Supplementary Note: Sequence variants of a nanobody directed at a Campylobacterota response regulator

The target was a response regulator from Campylobacterota, and the sequence used may be one domain of it. Response regulators are signalling proteins that are typically switched by phosphorylation of a conserved aspartate. All structures and outcomes described here were computed; none was measured in an assay.

Target sequence: MKKIAIIDDETSILDILERFLSRKNLFDIHTFENPLTALDSIQKNNYDLILCDIMMPQMNGIELVKKIREIKPTQKIIMITAFSTEDKMIECDGIGVDDYLTKPFISMRDVENKVLDAINL

The binder was a nanobody of 126 residues, numbered sequentially along the chain rather than by an antibody scheme.

Starting nanobody: QVQLVESGGGLVQAGGSLRLSCAASGNISSLTLVGWYRQTPGSQRELVATITIDRTKGAGNTNYVDSVKGRFTISGDNAKNTVYLQMSSLKPEDTAVYYCNLEDLLNPDDDDGDYWGQGTQVTVSS

Here is the predicted structure of the unmutated complex.
């Protein structure tokens, strides 16, 4: 079973993604609203994929990804963005993330397809 | 097995208001993503607004495209399995066929979890 970490300070986003992605029993979903707790888990566990929101109050997602790359240089990462984060997407491109998910999610099955593509590639 | 029926469209003068309804029937899980889309002839369907419906926690997050923010409101009535789009300050460019989409987020069967209504016409005259 593939392990996925999802990091977002919006607990409603975490709940929806966890419930949706868990429905087929293909993924072991671990959710984090606190990026520091997520870092501790990433040090102790091997995740097949990390979904990480860019705009978080304690530590933005770009800073988090830089720290993840120090620990797990080849970690597959999808960033969760909104339209107003174009400057942050340019910075993420410089770090080298695998894909982006744009809020609002207009098709959850399209979200799942991006997850499957990132894991199976 | 799931059916969506849109209603509430019609002809209205610019600056006016309409309320669209999307009534769902059939076996629907406790978590759905419902969206209103609109389409003019010769164009692709475009998103207008979404709402997450969670029957265990109540209606959830709403989202709007920029062109309708402050003018349109999406809401849900879980007892009636109905989602509404309240449209205010209507402009001629809002003229379109409006479609309701429902994605059943807890159904594991990919063949049975994404539904569309037949659409309702909204015409805004100047």
């Amino acid at each position: 079973m593939k392990k996925i970490a999802i990091i977002d300070d919006e607990t409603s986003i975490l709940d929806i993604l966890e419930r949706f992605l868990s429905r087929k029993n293909l993924f072991d979903i671990h959710t984090f609203e606190n990026p520091l707790t997520a870092l501790d888990s990433i040090q102790k566990n091997n995740y097949d994929l990390i979904l990480c929101d860019i705009m978080m109050p304690q530590m933005n997602g770009i800073e988090l990804v830089k720290k993840i790359r120090e620990i797990k240089p080849t970690q597959k990462i999808i960033m969760i963005t909104a339209f107003s984060t174009e400057d942050k997407m340019i910075e993420c491109d410089g770090i080298g993330v695998d894909d982006y998910l744009t809020k609002p999610f207009i098709s959850m099955r399209d979200v799942e397809n991006k997850v499957l593509d990132a894991i199976n590639l | 097995q799931v059916q969506l029926v849109e209603s509430g469209g019609g002809l209205v003068q610019a600056g006016g208001s309409l309320r669209l309804s999307c009534a769902a029937s059939g076996n629907i899980s406790s978590l759905t993503l419902v969206g209103w889309y609109r389409q003019t002839p010769g164009s692709q369907r475009e998103l207008v607004a979404t709402i997450t419906i969670d029957r265990t926690k109540g209606a959830g997050n709403t989202n709007y495209v920029d062109s309708v923010k402050g003018r349109f409101t999406i809401s849900g009535d879980n007892a009636k399995n109905t989602v509404y789009l309240q449209m205010s300050s209507l402009k001629p460019e809002d003229t379109a066929v409006y479609y309701c989409n429902l994605e059943d987020l807890l159904n594991p069967d990919d063949d049975d979890g994404d539904y569309w209504g037949q659409g309702t016409q909204v015409t805004v005259s100047s």

The site on the target combined helical residues (S12, I13, D15, I16, R19, F20, R23, M108, R109 and E112) with loop residues (K24, P104, F105, I106 and S107). It was mixed in character: basic side chains at R19, R23, K24 and R109, acidic ones at D15 and E112, and apolar ones such as I16, F20, I106 and M108. In the starting model, binder CDR2 lay near target D15, I16 and R19, with D54 salt-bridged to R19, K57 salt-bridged to D15, and T52 against I16. Framework residue L47 met I106, N61 hydrogen-bonded to S12, and N63 rested on P104. CDR3 supplied much of the remainder: E103 was salt-bridged to R109, L105 sat against F20 and M108, L106 against R19, P108 against R23, and D110 was salt-bridged to R23 and K24. Each variant below was compared with the baseline, meaning the best design at that point.

The first variant carried D54W in CDR2 and N107D in CDR3. In the baseline, binder D54 formed a salt bridge with target R19 while lying close to the like-charged D15, and the backbone of N107 hydrogen-bonded to target R23 and R109. The pair was predicted to be a large loss for binding, and the baseline was kept. The model gave no reliable placement, so new contacts could not be read. Tryptophan cannot replace the charge that D54 offered R19, which may have contributed.

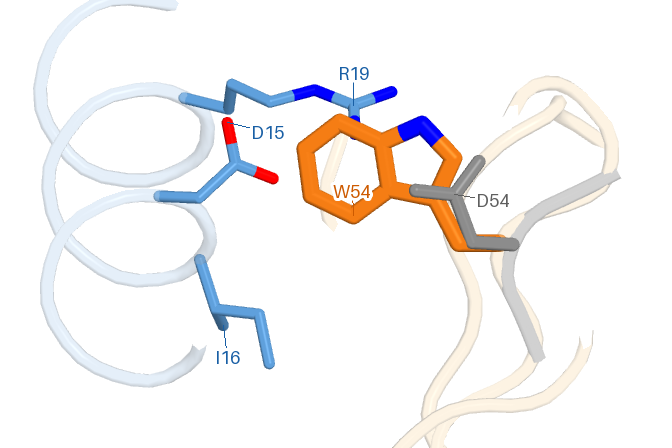
Binder mutation D54W, with the old side chain in gray, the new one in orange and target residues D15, I16 and R19 in blue, the variant being laid onto the earlier design's pose. These views use one predicted model apiece and draw its polar contacts as dashes; the text follows the consensus of the predictions, so the two can differ.

The next variant combined T52L and T56W in CDR2 with N107W in CDR3. Binder T52 rested against target I16, T56 made only marginal contact with R19, and N107 held R23 and R109 through its backbone. Together the mutations were expected to weaken binding greatly, and the baseline stood. No trustworthy interface was returned. Two added tryptophans bring considerable bulk, a possible cause, but the three changes could not be separated.

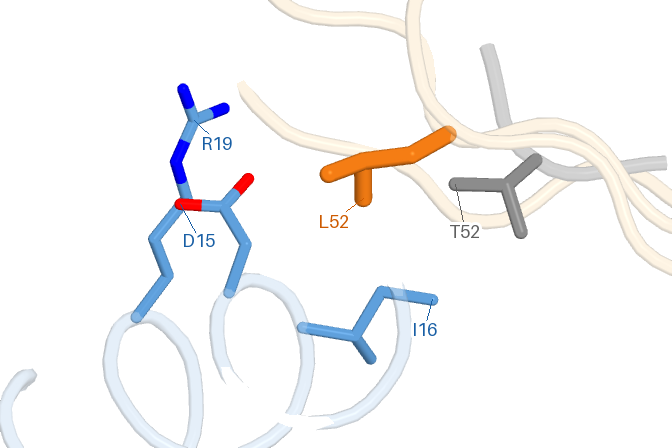
Binder mutation T52L beside target residues D15, I16 and R19.

D54W was then tested again, this time with P108E in CDR3. Binder P108 lay against the target's R23, and D54 had the same salt bridge to R19 as before. Binder with D54W and P108E: a far weaker predicted hit than the baseline, which remained unchanged. The modelled position was again too uncertain to interpret. Loss of the negative charge facing R19 is a plausible factor, whereas a glutamate near basic R23 might have been thought favorable; the contacts do not settle the matter.

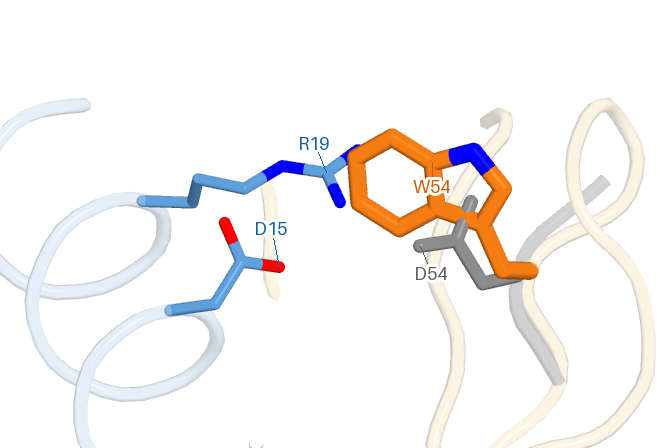
Binder mutation D54W near target residues D15 and R19, with the variant laid onto the earlier design's pose.

P108Y was examined alone, replacing the proline that rested on target R23. The mutation was predicted to leave the binder's hold on the target looser than in the baseline, which was retained. The interface was not resolved with confidence. Tyrosine is much larger than proline, and the space beside R23 may not have accommodated it.

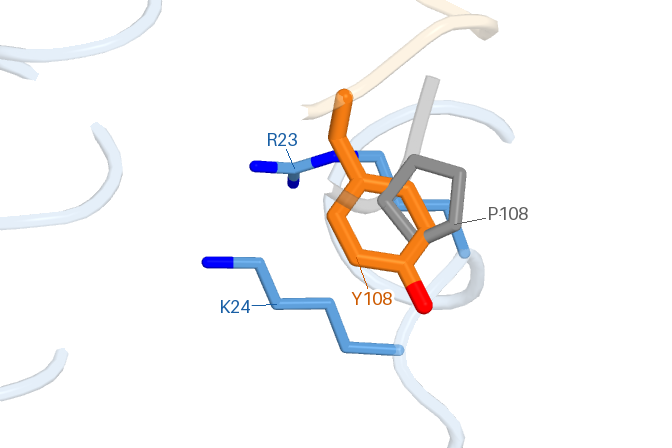
Binder mutation P108Y near target residues R23 and K24.

G113Y, also alone, changed a CDR3 glycine that had only a slight contact with target R109. The mutation was predicted to be a large gain for binding, and it became part of the new baseline. Y113 packed against target F20 and R109. Elsewhere, binder E103 gained a hydrogen bond to S107, the D110 backbone one to R109, and D114 a salt bridge with R109, while E103 lost its packing and salt bridge with R109 and D104 its backbone hydrogen bond there. The likely reason is that an aromatic ring supplied contact area that glycine, lacking a side chain, could not.

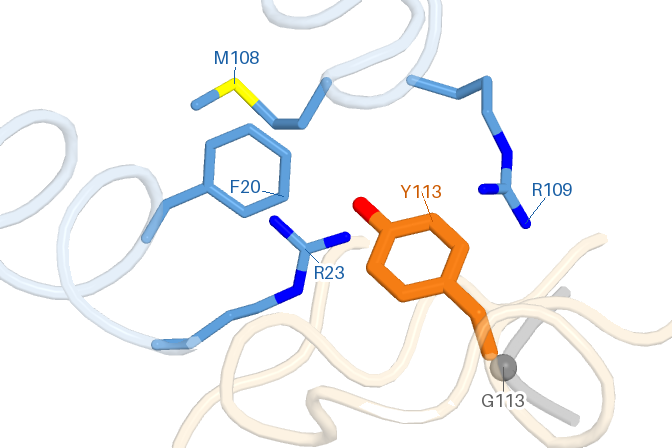
Binder mutation G113Y among target residues F20, R23, M108 and R109.

N107S was the next single mutation. In the new baseline, the backbone of binder N107 hydrogen-bonded to target R23. The change was expected to weaken binding, and it was not carried forward. The S107 backbone bonded to target R109 instead, and neighboring P108 lost its packing on R23 and K24. Because the direct contact came from the backbone, the side chain probably acted indirectly, through the shape of the loop.

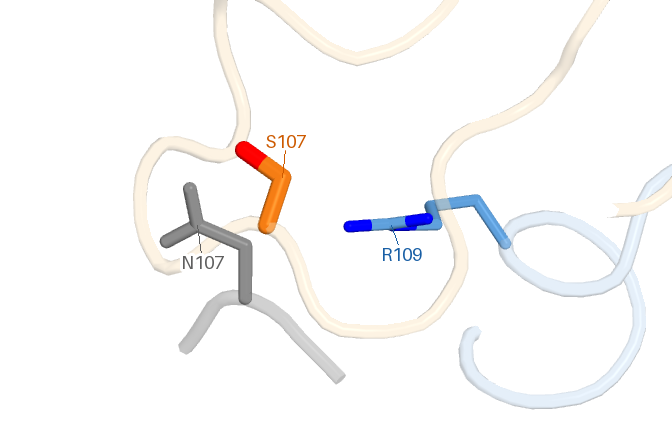
Binder mutation N107S beside target residue R109.

A triple variant joined L33M in CDR1, T52I in CDR2 and D112K in CDR3. Binder L33 had only grazed target F105, I106, S107 and M108, T52 lay on I16, and D112 had no lasting contact. Binder with L33M, T52I and D112K: a stronger predicted hit than the baseline, which it replaced. M33 now packed on I106, S107 and M108, and I52 kept its place on I16; K112 still touched nothing consistently, and E103 lost its packing on S107. Added apolar contact is a reasonable explanation, though the share of each mutation is unknown.

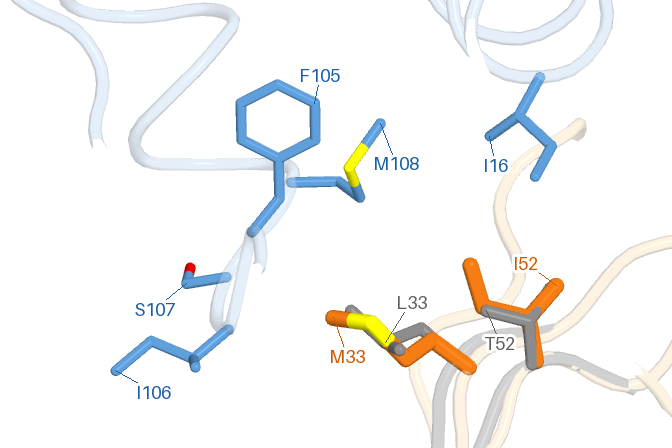
Binder mutations L33M and T52I near target residues I16, F105, I106, S107 and M108.

K57Y in CDR2 was paired with N107Y in CDR3. Binder K57 was salt-bridged to target D15 but close to the like-charged R19, and N107 held R23 through its backbone. The pair was predicted to leave the hold on the target looser, and the baseline was kept. Y57 packed on S12 and D15, Y107 preserved the backbone bond to R23, and S30 gained a hydrogen bond to R19. However, M33 lost M108, L47 lost I106, and E103 lost its hydrogen bond to the M108 backbone. The missing positive charge opposite D15 may have mattered.

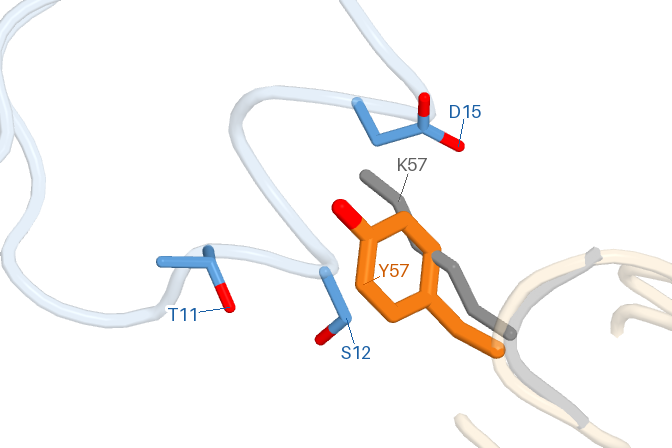
Binder mutation K57Y near target residues T11, S12 and D15, with the old binder laid onto the new pose.

The following variant held D54E in CDR2 with L106A and P108N in CDR3. Binder D54 paired with target R19, L106 packed on the same arginine, and P108 covered R23 and K24. This combination was predicted to be a large loss for binding, so the baseline stayed. Its placement was not dependable. D54E kept the charge, so charge loss cannot be the cause here; the smaller alanine and the polar asparagine may have reduced packing, but no single mutation can be blamed.

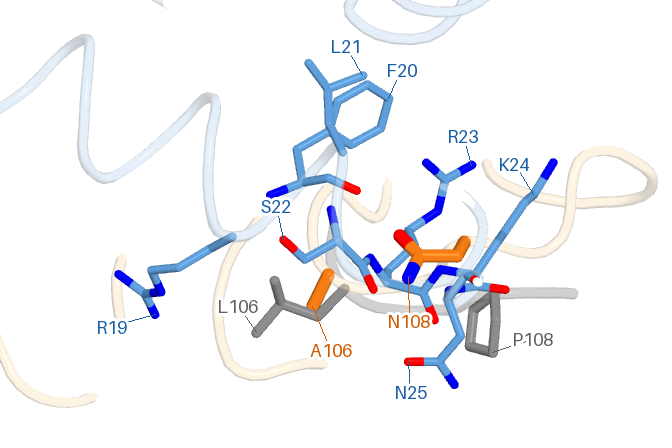
Binder mutations P108N and L106A near target residues R19, F20, L21, S22, R23, K24 and N25, with the variant laid onto the earlier design's pose.

L105I and P108V altered two apolar CDR3 positions. Binder L105 sat against target F20 and M108, and P108 against R23 and K24. The pair was expected to improve binding, and both mutations entered the baseline. I105 kept its packing and added a backbone hydrogen bond to R109, while V108 kept both of its contacts. M33 exchanged M108 for F105, N61 hydrogen-bonded to S12, and E103 packed on S107; in return, D110 lost its salt bridge with R109 and Y113 its contact with F20. Both new side chains remained compact and apolar, which probably preserved the packing.

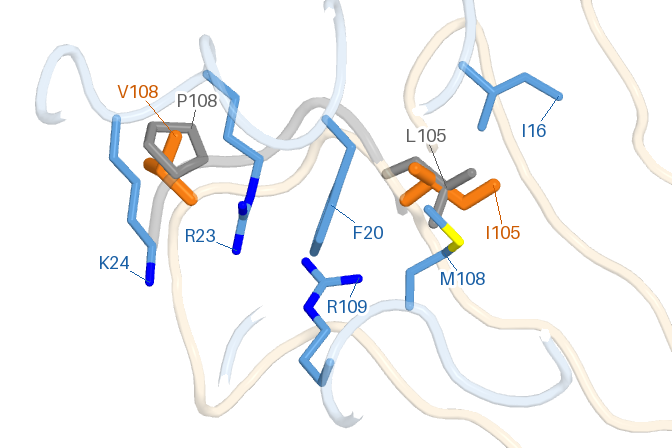
Binder mutations L105I and P108V near target residues I16, F20, R23, K24, M108 and R109.

L106E and V108Q then placed polar groups in the same loop, where binder L106 packed on target R19 and V108 on R23 and K24. Binder with L106E and V108Q: a far weaker predicted hit than the baseline, which was left as it was. E106 did gain a salt bridge with R19, and the Q108 side chain hydrogen-bonded to the R23 backbone, but contact with K24 disappeared and E103 lost its salt bridge with R109. The new polar contacts evidently did not compensate in the model, and the contacts only partly explain so large a drop.

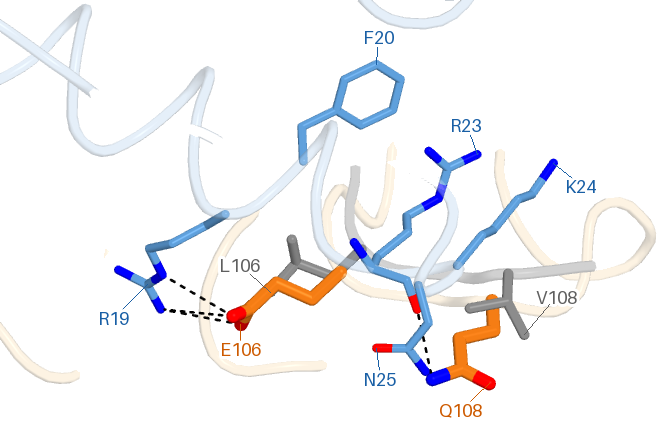
Binder mutations V108Q and L106E near target residues R19, F20, R23, K24 and N25.

L31H was tested alone in CDR1, where binder L31 made light contact with target I16 and R19. The mutation was predicted to leave the hold much looser, and it was rejected. No firm pose emerged. Histidine is more polar than leucine and may suit the apolar I16 less well, although so light a contact does not account for the size of the effect.

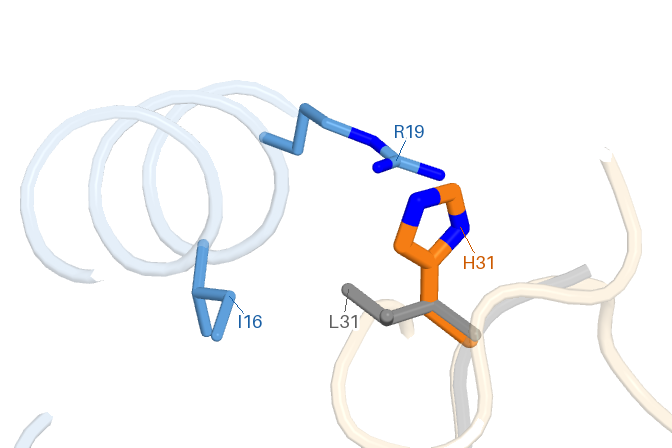
Binder mutation L31H near target residues I16 and R19, with the variant laid onto the earlier design's pose.

L31P came together with Y113Q, which changed the CDR3 tyrosine packed on target R109. The pair was predicted to be a large loss for binding, and the baseline did not change. P31 packed on I16 and R19, more fully than leucine had, but Q113 made only faint contact with R23 and R109, and E103 lost its salt bridge with R109. Loss of the aromatic ring is a likely contributor, though the two mutations were not separated.

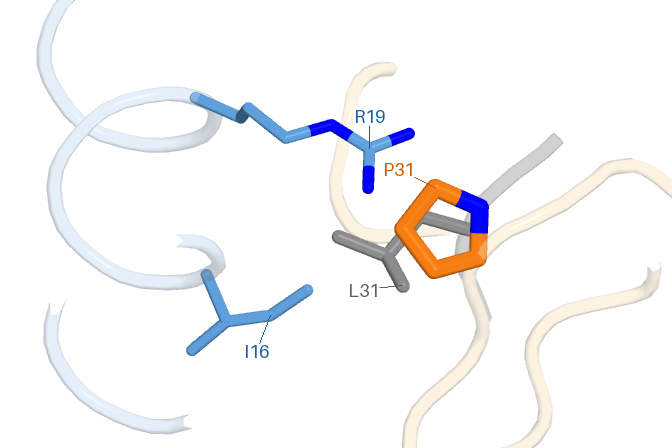
Binder mutation L31P near target residues I16 and R19.

D104N and L106K were both in CDR3. The backbone of binder D104 hydrogen-bonded to target R109, and L106 packed on R19. The two were expected to weaken binding greatly, and neither was adopted. The pose shifted: N104 had no lasting contact, K106 only skimmed R19 and R23, and the E103 salt bridge and I105 backbone bond to R109 were lost. A lysine among target arginines probably met charge repulsion.

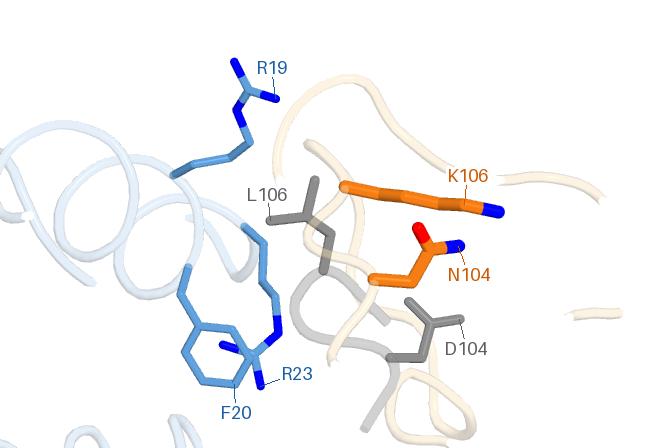
Binder mutations L106K and D104N near target residues R19, F20 and R23.

The remaining variant joined L31Y in CDR1 to D110F and Y113R in CDR3. Binder L31 lightly touched target I16 and R19, D110 was salt-bridged to K24 though close to the like-charged E112, and Y113 packed on R109. Binder with L31Y, D110F and Y113R: a far weaker predicted hit than the baseline, which was not replaced. The computed arrangement was too unsure to describe. Removing an acid near K24 and setting an arginine near R109 both work against the local charges, a likely though unseparated cause.

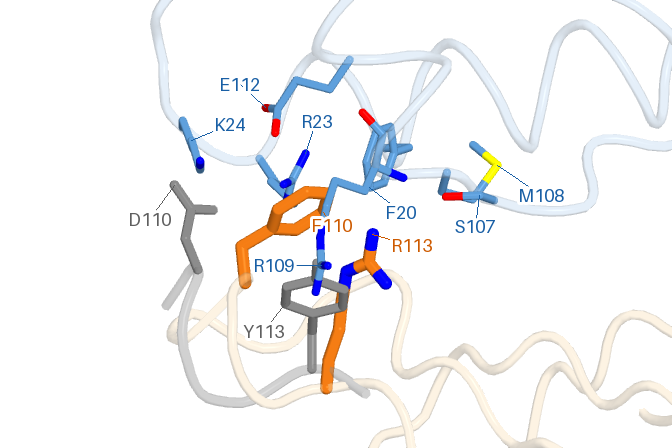
Binder mutations D110F and Y113R near target residues F20, R23, K24, S107, M108, R109 and E112.

The best design overall was therefore the one that followed L105I and P108V. It carried L33M, T52I, L105I, P108V, D112K and G113Y, and was predicted to bind far better than the starting nanobody.

Final nanobody: QVQLVESGGGLVQAGGSLRLSCAASGNISSLTMVGWYRQTPGSQRELVATIIIDRTKGAGNTNYVDSVKGRFTISGDNAKNTVYLQMSSLKPEDTAVYYCNLEDILNVDDDKYDYWGQGTQVTVSS

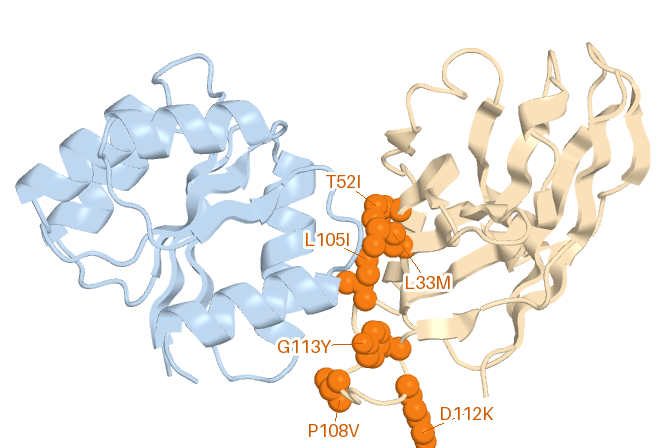
The whole final complex, with the target in pale blue, the binder in pale orange and the side chains that differ from the start as orange spheres.

Taken together, the predictions favored a binder that answers the target's basic residues with acids and covers its apolar patches with compact side chains. In CDR2, binder D54 faced R19 and K57 faced D15; every variant that altered either was predicted to be worse, always alongside other changes. Isoleucine at 52 suited I16 within a successful triple, whereas leucine there appeared only in a failed one. In CDR1, methionine at 33 covered F105 and I106, and leucine at 31 was best left alone, since histidine by itself was strongly disfavored.

In CDR3, E103 and D110 offered negative charge to R109 and K24, and D104 reached R109 through its backbone. Position 105 favored an apolar residue against F20 and M108. At 106, leucine on R19 outlasted alanine, glutamate and lysine, each tested in combination. At 108, small and apolar proline or valine was favored over tyrosine, which failed alone, and over the polar residues tried in combinations. N107 was best retained, as serine alone was worse. The clearest single lesson was tyrosine at 113 in place of glycine, packed on R109; glutamine and arginine there appeared only in losing combinations. The predictions advise against adding positive charge beside the target's arginines, or trading apolar packing for polar contacts.